# Designing a minibinder for a Strongyloidea cytochrome P450

The target is a cytochrome P450 from Strongyloidea.

Target sequence: MNVTYGTISELKFLDQCTTEMLRIYPPVVRTNCLCTKDITLKGIRMKKGCIFTLPIRAIHYCADYYSSPMEFDPERWTTENRSLRNPLTFVPFGYGPRNCVGMRVAQMQMKVAMVHIPREYELRPGEDLKLPIRINTIGSMRTAEELSIVFKRV

Starting binder sequence: SLKKLEMLGVNFLFHVMPLAFFLIMKAEENEDDDDYIYLNKDDKKEYKSKISNIITSFDAIRRFLLSQ

Predicted starting complex, target first:
């Protein structure tokens, strides 16, 4: 078996695809931001210390930041193109250090899912889908509570 | 070999993305502060089809890994 985490770390195109998936479908839809200065936005005074919501998915879909924003384009995430991008326009895991760590973990998890999990598990359809589907909110992140997919150990 | 695995992984992502988009759209149809997604009869059929595609693409990765 010659496929390891070390060898899969070289799969740059997969990393670009994973990143672009997170732009279009961020697991954190919105996050709260602390206003650190008195500012005026669209005629509304915002005092230092107030909290407002950053609409993450709307930012990711903004044509001013991402040309043709609904197109899946992994080329946005080449090293060159990423370096030109304002990092505040890509916040799939929310604000701050959580976002940087979350991105690295997501790429690692995709690679682990490609190499290790399929060796030991099969996916099968679960029992009848439990409806309505509950969405759990953990901090700013929203996840579906239960999907009708089963990992069967083999 | 690694390039084949990479493309199988990309294919898996391409089947996951439609399910994610489908669920996001369904969640947005219910704008109340409920944390639930409601699926009608046609939605359930579409959901099951998307799940099937995900399972098939995962199995393709598994078969490739076991053949190596």
């Amino acid at each position: 078996m010659n496929v390891t985490y070390g060898t899969i770390s070289e799969l740059k195109f997969l990393d670009q695809c994973t990143t672009e998936m997170l732009r279009i479908y961020p697991p954190v839809v919105r996050t709260n931001c602390l206003c650190t200065k008195d500012i005026t936005l669209k005629g509304i005074r915002m005092k230092k210390g107030c909290i407002f919501t950053l609409p993450i998915r709307a930012i990711h879909y903004c044509a001013d930041y991402y040309s043709s924003p609904m197109e899946f384009d992994p080329e946005r995430w080449t090293t060159e193109n990423r370096s030109l991008r304002n990092p505040l326009t890509f916040v799939p895991f929310g604000y701050g250090p959580r976002n940087c760590v979350g991105m690295r973990v997501a790429q690692m998890q995709m690679k682990v899912a490609m190499v290790h999990i399929p060796r030991e598990y099969e996916l099968r359809p679960g029992e009848d889908l439990k409806l309505p589907i509950r969405i759990n909110t953990i901090g700013s992140m929203r996840t579906a509570e239960e999907l009708s997919i089963v990992f069967k150990r083999v | 070999s690694l390039k084949k695995l990479e493309m199988l992984g990309v294919n898996f992502l391409f089947h996951v993305m439609p399910l994610a988009f489908f669920l996001i759209m369904k969640a947005e149809e219910n704008e109340d502060d409920d944390d639930y997604i409601y699926l009608n009869k046609d939605d359930k059929k579409e959901y099951k089809s998307k799940i099937s595609n995900i399972i098939t693409s995962f199995d393709a990765i598994r078969r490739f890994l076991l053949s190596q």

All structures and outcomes here are model predictions, and none has been checked by experiment.

## Trial 1: A20→R, I24→F and K44→E

With A20→R and I24→F in the binder's first helix and K44→E in its second, computed binding is essentially unchanged.

Binder A20 rests against target Y25, while the much longer arginine only grazes Y25, P26 and P27. Phenylalanine at position 24 leaves Y25 for target V29 and R57, and glutamate at 44 touches target L131 just as lysine does. Contacts seem to be traded with no net gain, and the starting design remains the running best.

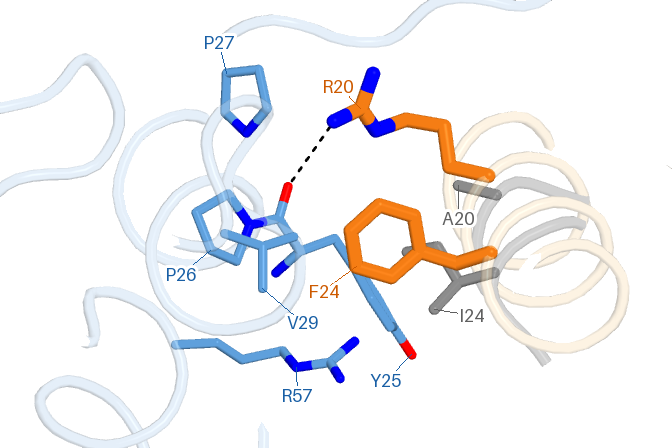
Binder I24→F and A20→R near target Y25, P26, P27, V29 and R57, with old side chains in gray, new ones in orange and target residues in blue. These views use one predicted model apiece and draw its polar contacts as dashes; only those that persist from model to model count as bonds in the text.

## Trial 2: L2→F, L5→F and Y36→P

Combining L2→F and L5→F in the first helix with Y36→P in the connecting loop sends computed binding sharply down.

The variant has no reliable bound structure, so only the old contacts offer clues. Binder L2 sits against target T7 and L11, and L5 against V3 and M114, where aromatic rings may be too bulky. Binder Y36 lies on target P132 and R134, between two residues that hydrogen-bond to the target backbone. Proline could distort that pairing. Any of these could be responsible, and none is kept.

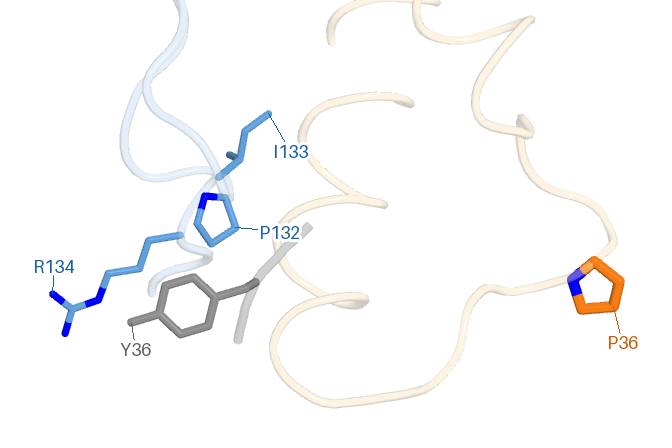
Binder Y36→P, laid onto the earlier design's pose, beside target P132, I133 and R134.

## Trial 3: D42→E

The single replacement D42→E, early in the second helix, leaves predicted affinity about where it was.

Neither side chain makes a lasting contact with the target. Adding a methylene while keeping the negative charge changes little here, and the binder retains D42.

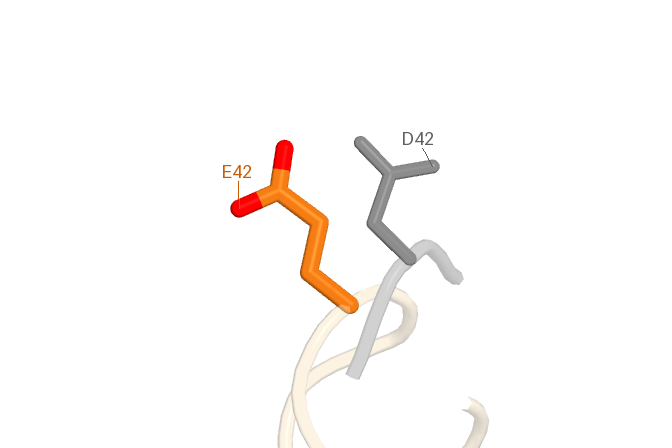
Binder D42→E, with no target residue near enough to draw.

## Trial 4: F21→H

With F21→H in the first helix, the binder is predicted to bind more tightly.

Both rings lie against target Y25, and binder F64 also picks up a contact with target M1. Histidine keeps a flat aromatic face but is smaller and more polar, which may suit a site beside a tyrosine. The contacts alone do not establish why it helps. This variant becomes the running best.

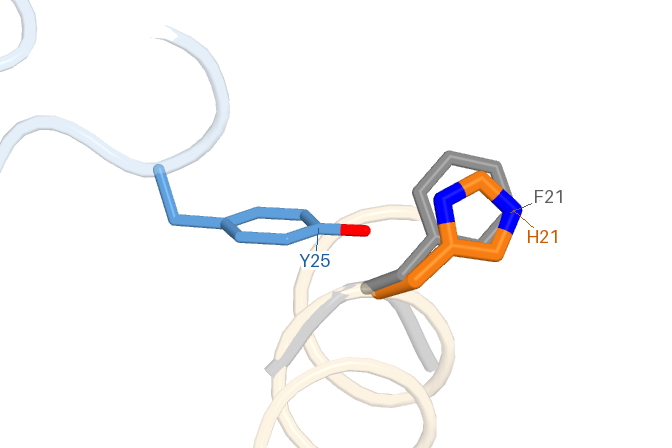
Binder F21→H next to target Y25.

## Trial 5: E28→D, R62→M and Q68→Y

The set E28→D, R62→M and Q68→Y falls far behind the running best in the prediction.

The model cannot place this variant with confidence. In the running best, binder E28 forms a salt bridge with target R57, which a shorter aspartate may struggle to reach. Binder R62, in the second helix, pairs with target E122 and hydrogen-bonds to the backbone of P118 and R119. Methionine's side chain can do neither job. The terminal Q68 touches target M1. Lost polar contacts are a plausible cause, and all three replacements are dropped.

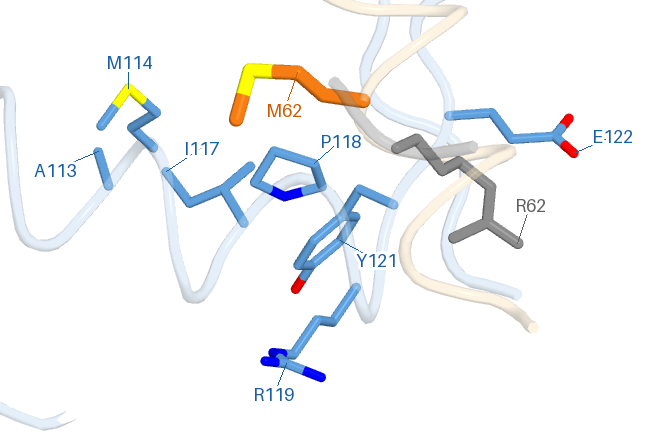
Binder R62→M, overlaid on the earlier pose, near target residues including P118, R119 and E122.

## Trial 6: E6→W, R62→I and Q68→W

Predicted affinity is much lower for E6→W, R62→I and Q68→W together.

No dependable pose emerges. Binder E6, in the first helix, lies against target L11, F13 and L14 and accepts hydrogen bonds from the backbone of the latter two, which tryptophan cannot reproduce. Isoleucine removes the charge and reach of R62, while W68 adds bulk where glutamine meets target M1. These effects cannot be separated, and the running best stands.

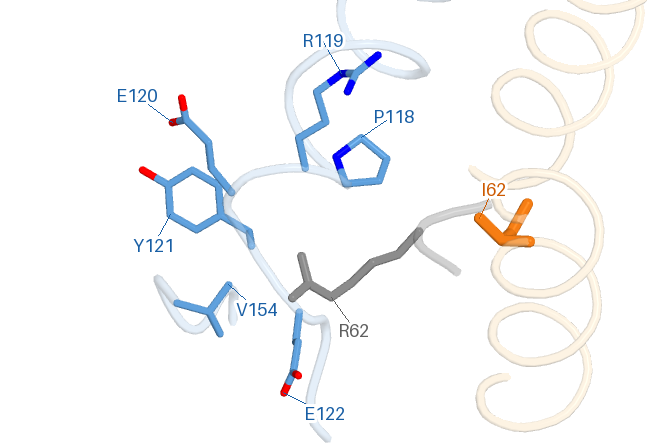
Binder R62→I, superimposed on the earlier pose, with target P118, R119, E122 and their neighbors.

## Trial 7: A27→M, I54→Y and R62→H

A binder carrying A27→M, I54→Y and R62→H scores far below the running best in predicted binding.

Its placement is also uncertain. Binder A27 only brushes target I135, as I54 does target L123, and larger residues might crowd either spot. Histidine is shorter than arginine and usually neutral, making it a poor partner for target E122. The variant is discarded. Each loss of R62 has accompanied a steep decline, which suggests that arginine matters, although other replacements were always present.

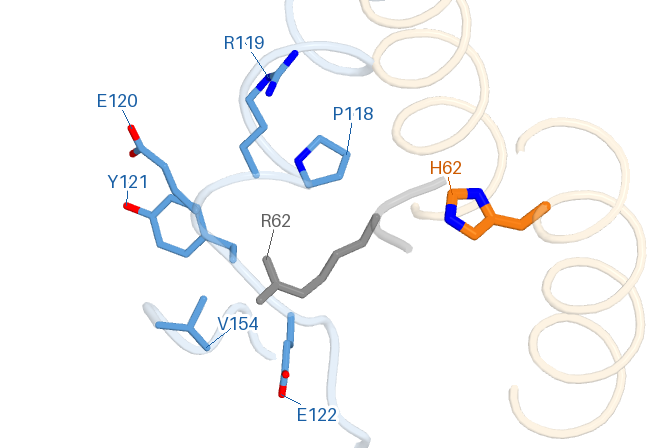
Binder R62→H, set onto the earlier pose, near target P118, R119, E122 and V154.

## Trial 8: F14→M and Y38→K

Computed binding goes up with F14→M in the first helix and Y38→K in the loop.

Binder M14 retains the contact with target F72, and its flexible chain may fit that ring more easily. K38 has only a glancing contact with target P132, where tyrosine sat firmly. Nearby, binder Y36 gains a hydrogen bond to target R134, K44 reaches L129, and Y47 meets I133 while losing its hydrogen bond to the L147 backbone. Either replacement could drive the gain, and both enter the running best.

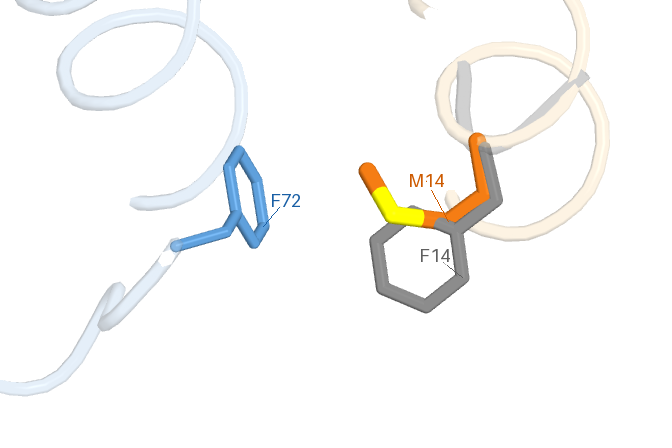
Binder F14→M beside target F72.

## Trial 9: N30→R

With N30→R in the loop, the design comes out roughly level in the prediction.

Binder N30 has no consistent target partner. Arginine brings a positive charge close to the similarly charged target R142, and hydrogen bonds from binder D34 to R142 and from Y36 to R134 disappear. Binder F58 gains a contact with target E122. These shifts apparently amount to little, and the running best is unchanged.

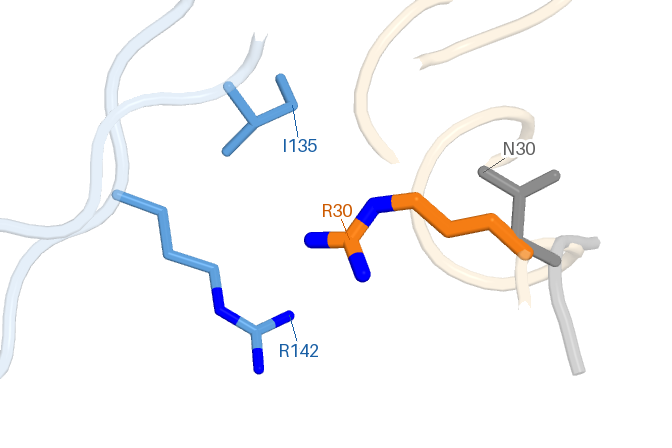
Binder N30→R near target I135 and R142.

## Trial 10: Y36→F, K44→I and F58→V

Predicted affinity is higher with Y36→F in the loop plus K44→I and F58→V in the second helix.

Binder F36 stays on target P132 and R134, giving up the hydrogen bond to R134. I44 loses target L129 but offers L131 a fully nonpolar partner. The smaller V58 keeps target P118 and L123 while releasing I117. In the first helix, binder E6 adds a hydrogen bond to the backbone of target K12. A better hydrophobic fit may explain the improvement, though no single replacement can claim it. All three are carried forward.

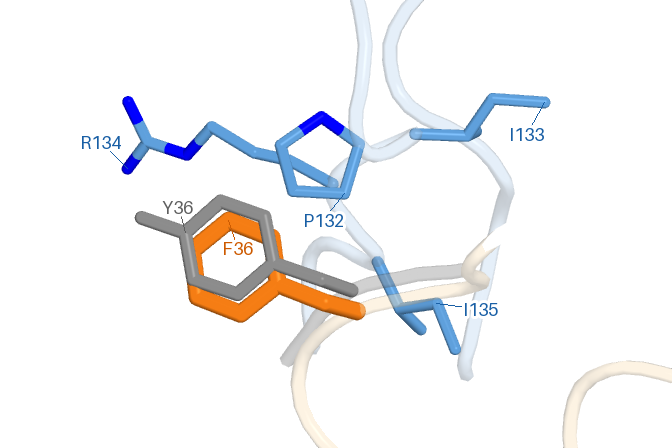
Binder Y36→F alongside target P132, I133, R134 and I135.

## Trial 11: E6→I and S52→K

The pair E6→I and S52→K is predicted to bind much more weakly.

Binder I6 touches target F13, L14 and C17, but cannot make glutamate's hydrogen bonds to the backbone of K12, F13 and L14. The start of the helix seems to shift, as binder L2 trades target T7 and L11 for V3 and E10. Position 52, in the second helix, has no stable target contact with either residue. Suspicion therefore falls on position 6, and neither replacement is adopted.

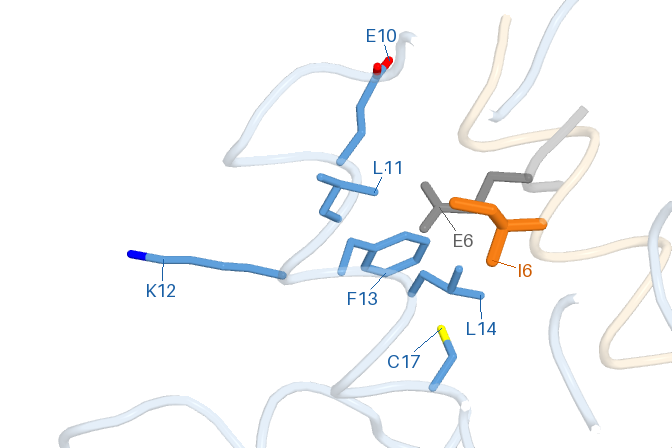
Binder E6→I with target E10, L11, K12, F13, L14 and C17.

## Trial 12: E6→I

On its own, E6→I lowers computed binding steeply.

Binder I6 contacts target F13 and L14 without the backbone hydrogen bonds. Binder L2 again leaves target T7 and L11, and L5 loses M114. This replacement is enough to cause a large drop in the current sequence, perhaps because glutamate helps hold this particular arrangement of the helix. E6 stays.

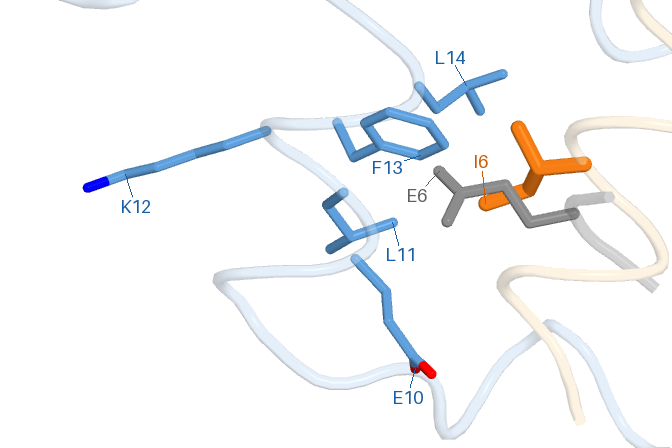
Binder E6→I beside the target stretch from E10 to L14.

## Trial 13: E6→R, F12→Y and D35→Q

With E6→R and F12→Y in the first helix and D35→Q in the loop, the design comes out far behind in the prediction.

There is no trustworthy pose to inspect. Arginine cannot accept the hydrogen bonds that binder E6 does, and tyrosine adds a hydroxyl where binder F12 meets the nonpolar target M110. Binder D35 bonds to target I135 through its backbone, which glutamine could in principle preserve. The cause is unresolved, and the set is rejected.

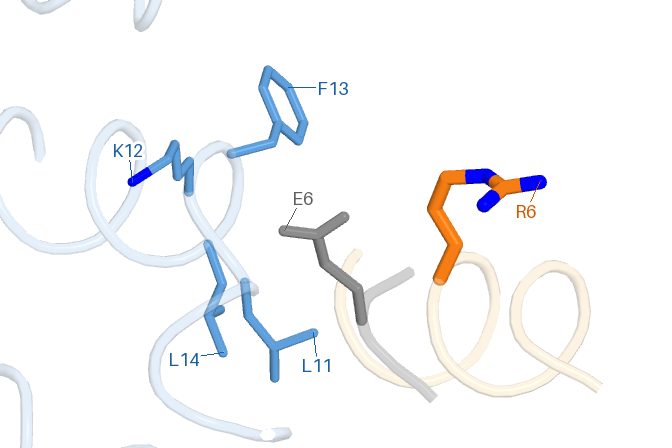
Binder E6→R, placed on the earlier pose, near target L11, K12, F13 and L14.

## Trial 14: E6→I, N30→R and K50→A

Together, E6→I, N30→R and K50→A score above the running best in predicted binding.

Binder I6 still lacks the backbone hydrogen bonds, but now sits against target E10 and L14. The first helix appears to settle differently: binder K3 meets target E10, F12 reaches A113, and V10 moves from F13 and L14 to M21. Binder R30 now lies on target I135. Position 50, in the second helix, has no persistent target contact before or after.

Alone, E6→I was strongly unfavorable, and N30→R was neutral in an earlier sequence. K50→A has no separate test. The benefit seems to depend on context, and the whole combination becomes the running best.

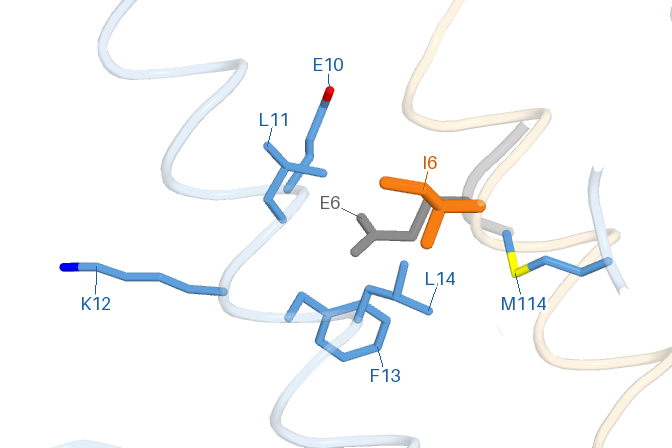
Binder E6→I near target E10, L11, K12, F13, L14 and M114.

## Trial 15: K41→E and D42→E

Computed binding goes down a long way with K41→E and D42→E at the start of the second helix.

Neither binder position holds a steady target contact in either form. The differences appear far away, where binder K3 and I6 trade target E10 for F13 and L2 loses T7. An indirect effect of charge reversal is possible, but local contacts give no explanation. The pair is not kept.

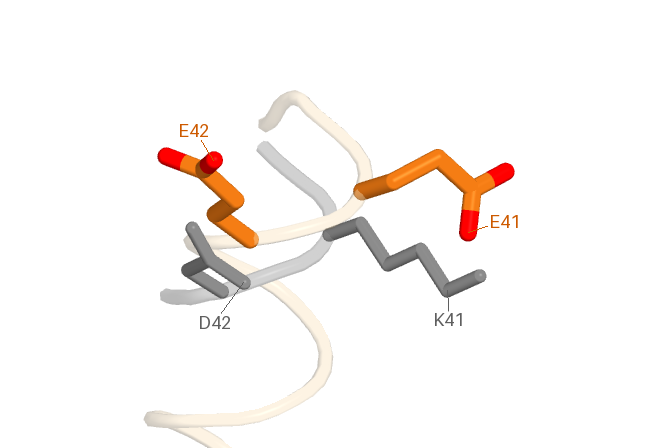
Binder K41→E and D42→E, with no target residue close enough to show.

## Trial 16: L2→Q, H21→V and I61→M

The combination L2→Q, H21→V and I61→M has far lower predicted affinity.

The model finds no convincing placement. In the running best, binder H21 lies against target Y25 and P26 and hydrogen-bonds to R57 and the P26 backbone. Valine has neither the ring nor the polar atoms for this role. The other replacements alter binder L2's contact with target T7 and I61's with P118. Losing histidine is a reasonable but unproven explanation, and the running best holds.

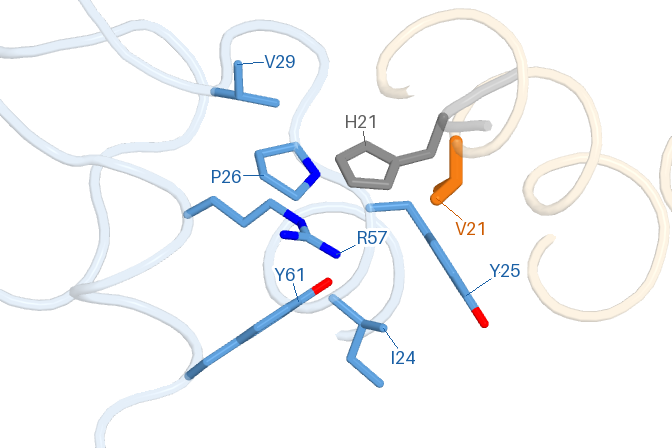
Binder H21→V, mapped onto the earlier pose, among target residues including Y25, P26, V29 and R57.

## Trial 17: D42→E and S52→K

With D42→E and S52→K in the second helix, the binder is predicted to bind far more weakly.

Neither position engages the target consistently, before or after. Even so, binder L2 loses target T7, K3 loses E10 and M17 loses M21, while I6 gains F13. D42→E was neutral in the starting design, but that does not prove S52→K responsible here. The contacts leave the cause open, and both are dropped.

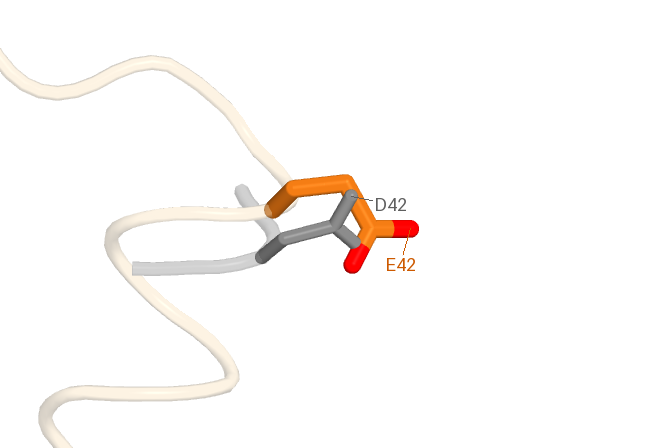
Binder D42→E, with no target residue within drawing range.

## Trial 18: K41→E

By itself, K41→E scores far below the running best in computed binding.

Position 41 has no regular target partner as lysine or glutamate, yet binder K3 and I6 again move from target E10 to F13, and L2 leaves T7. The charge reversal may affect the binder's own structure or its longer-range electrostatics. It could account for the decline in trial 15 without D42→E, and K41 is retained.

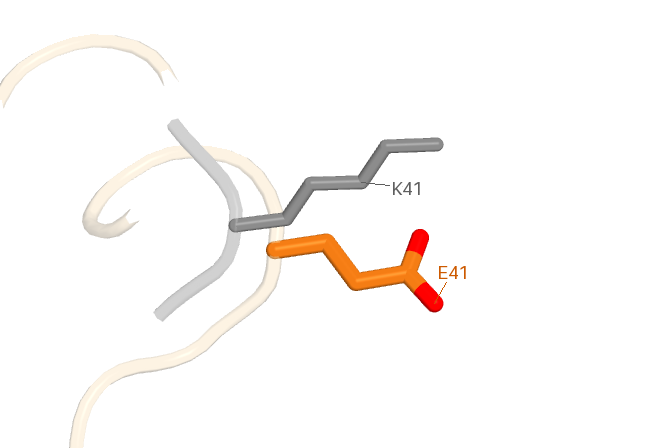
Binder K41→E, with no target residue nearby to display.

## What this target wants from a binder

The best design overall comes from trial 14. It carries E6→I, F14→M, F21→H, N30→R, Y36→F, Y38→K, K44→I, K50→A and F58→V, and is predicted to bind far more tightly than the start, with a confidently modelled interface.

Final binder sequence: SLKKLIMLGVNFLMHVMPLAHFLIMKAEEREDDDDFIKLNKDDIKEYKSAISNIITSVDAIRRFLLSQ

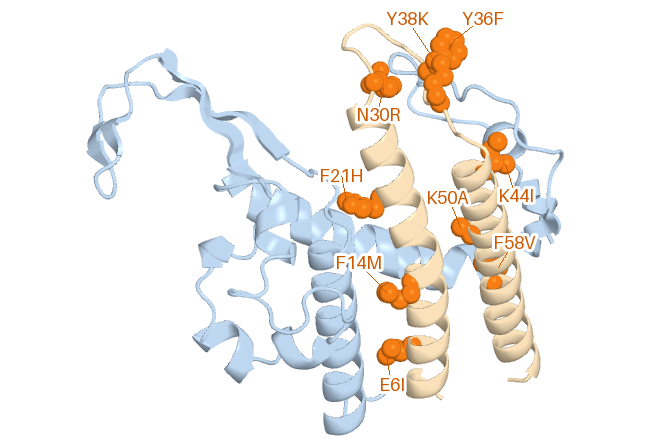
The final complex, with the target in pale blue, the binder in pale orange and side chains that differ from the start as orange spheres.

Along the first helix, the predictions favor a nonpolar face, with binder V10, F12, L13, M14 and M17 covering target C17, M21, F72, M110 and M114. Polar groups follow farther along. Binder H21, the one individually demonstrated gain in the predictions, offers target Y25 a ring and hydrogen-bonds to P26 and R57, while binder E28 forms a salt bridge with target R30. Position 6 depends on context, with isoleucine favored over glutamate only in the design that also has binder R30 and A50.

In the loop, the favored design pairs the backbone of binder D35 and I37 with target I135 and I133, and lays the ring of F36 on P132 and R134. Its second helix runs the largely hydrophobic I44, Y47, I51, I55, V58 and I61 across target L131, L147, I149, L123 and P118. Binder R62 adds a long hydrogen-bond donor for the P118 backbone.

The predictions argue against glutamate at binder position 41, even though it has no steady target contact. Less firmly, because the replacements came in groups, they disfavor removing H21 or R62, proline at 36, lysine at 52, bulky rings at 2, 5 and 6, and arginine at 6.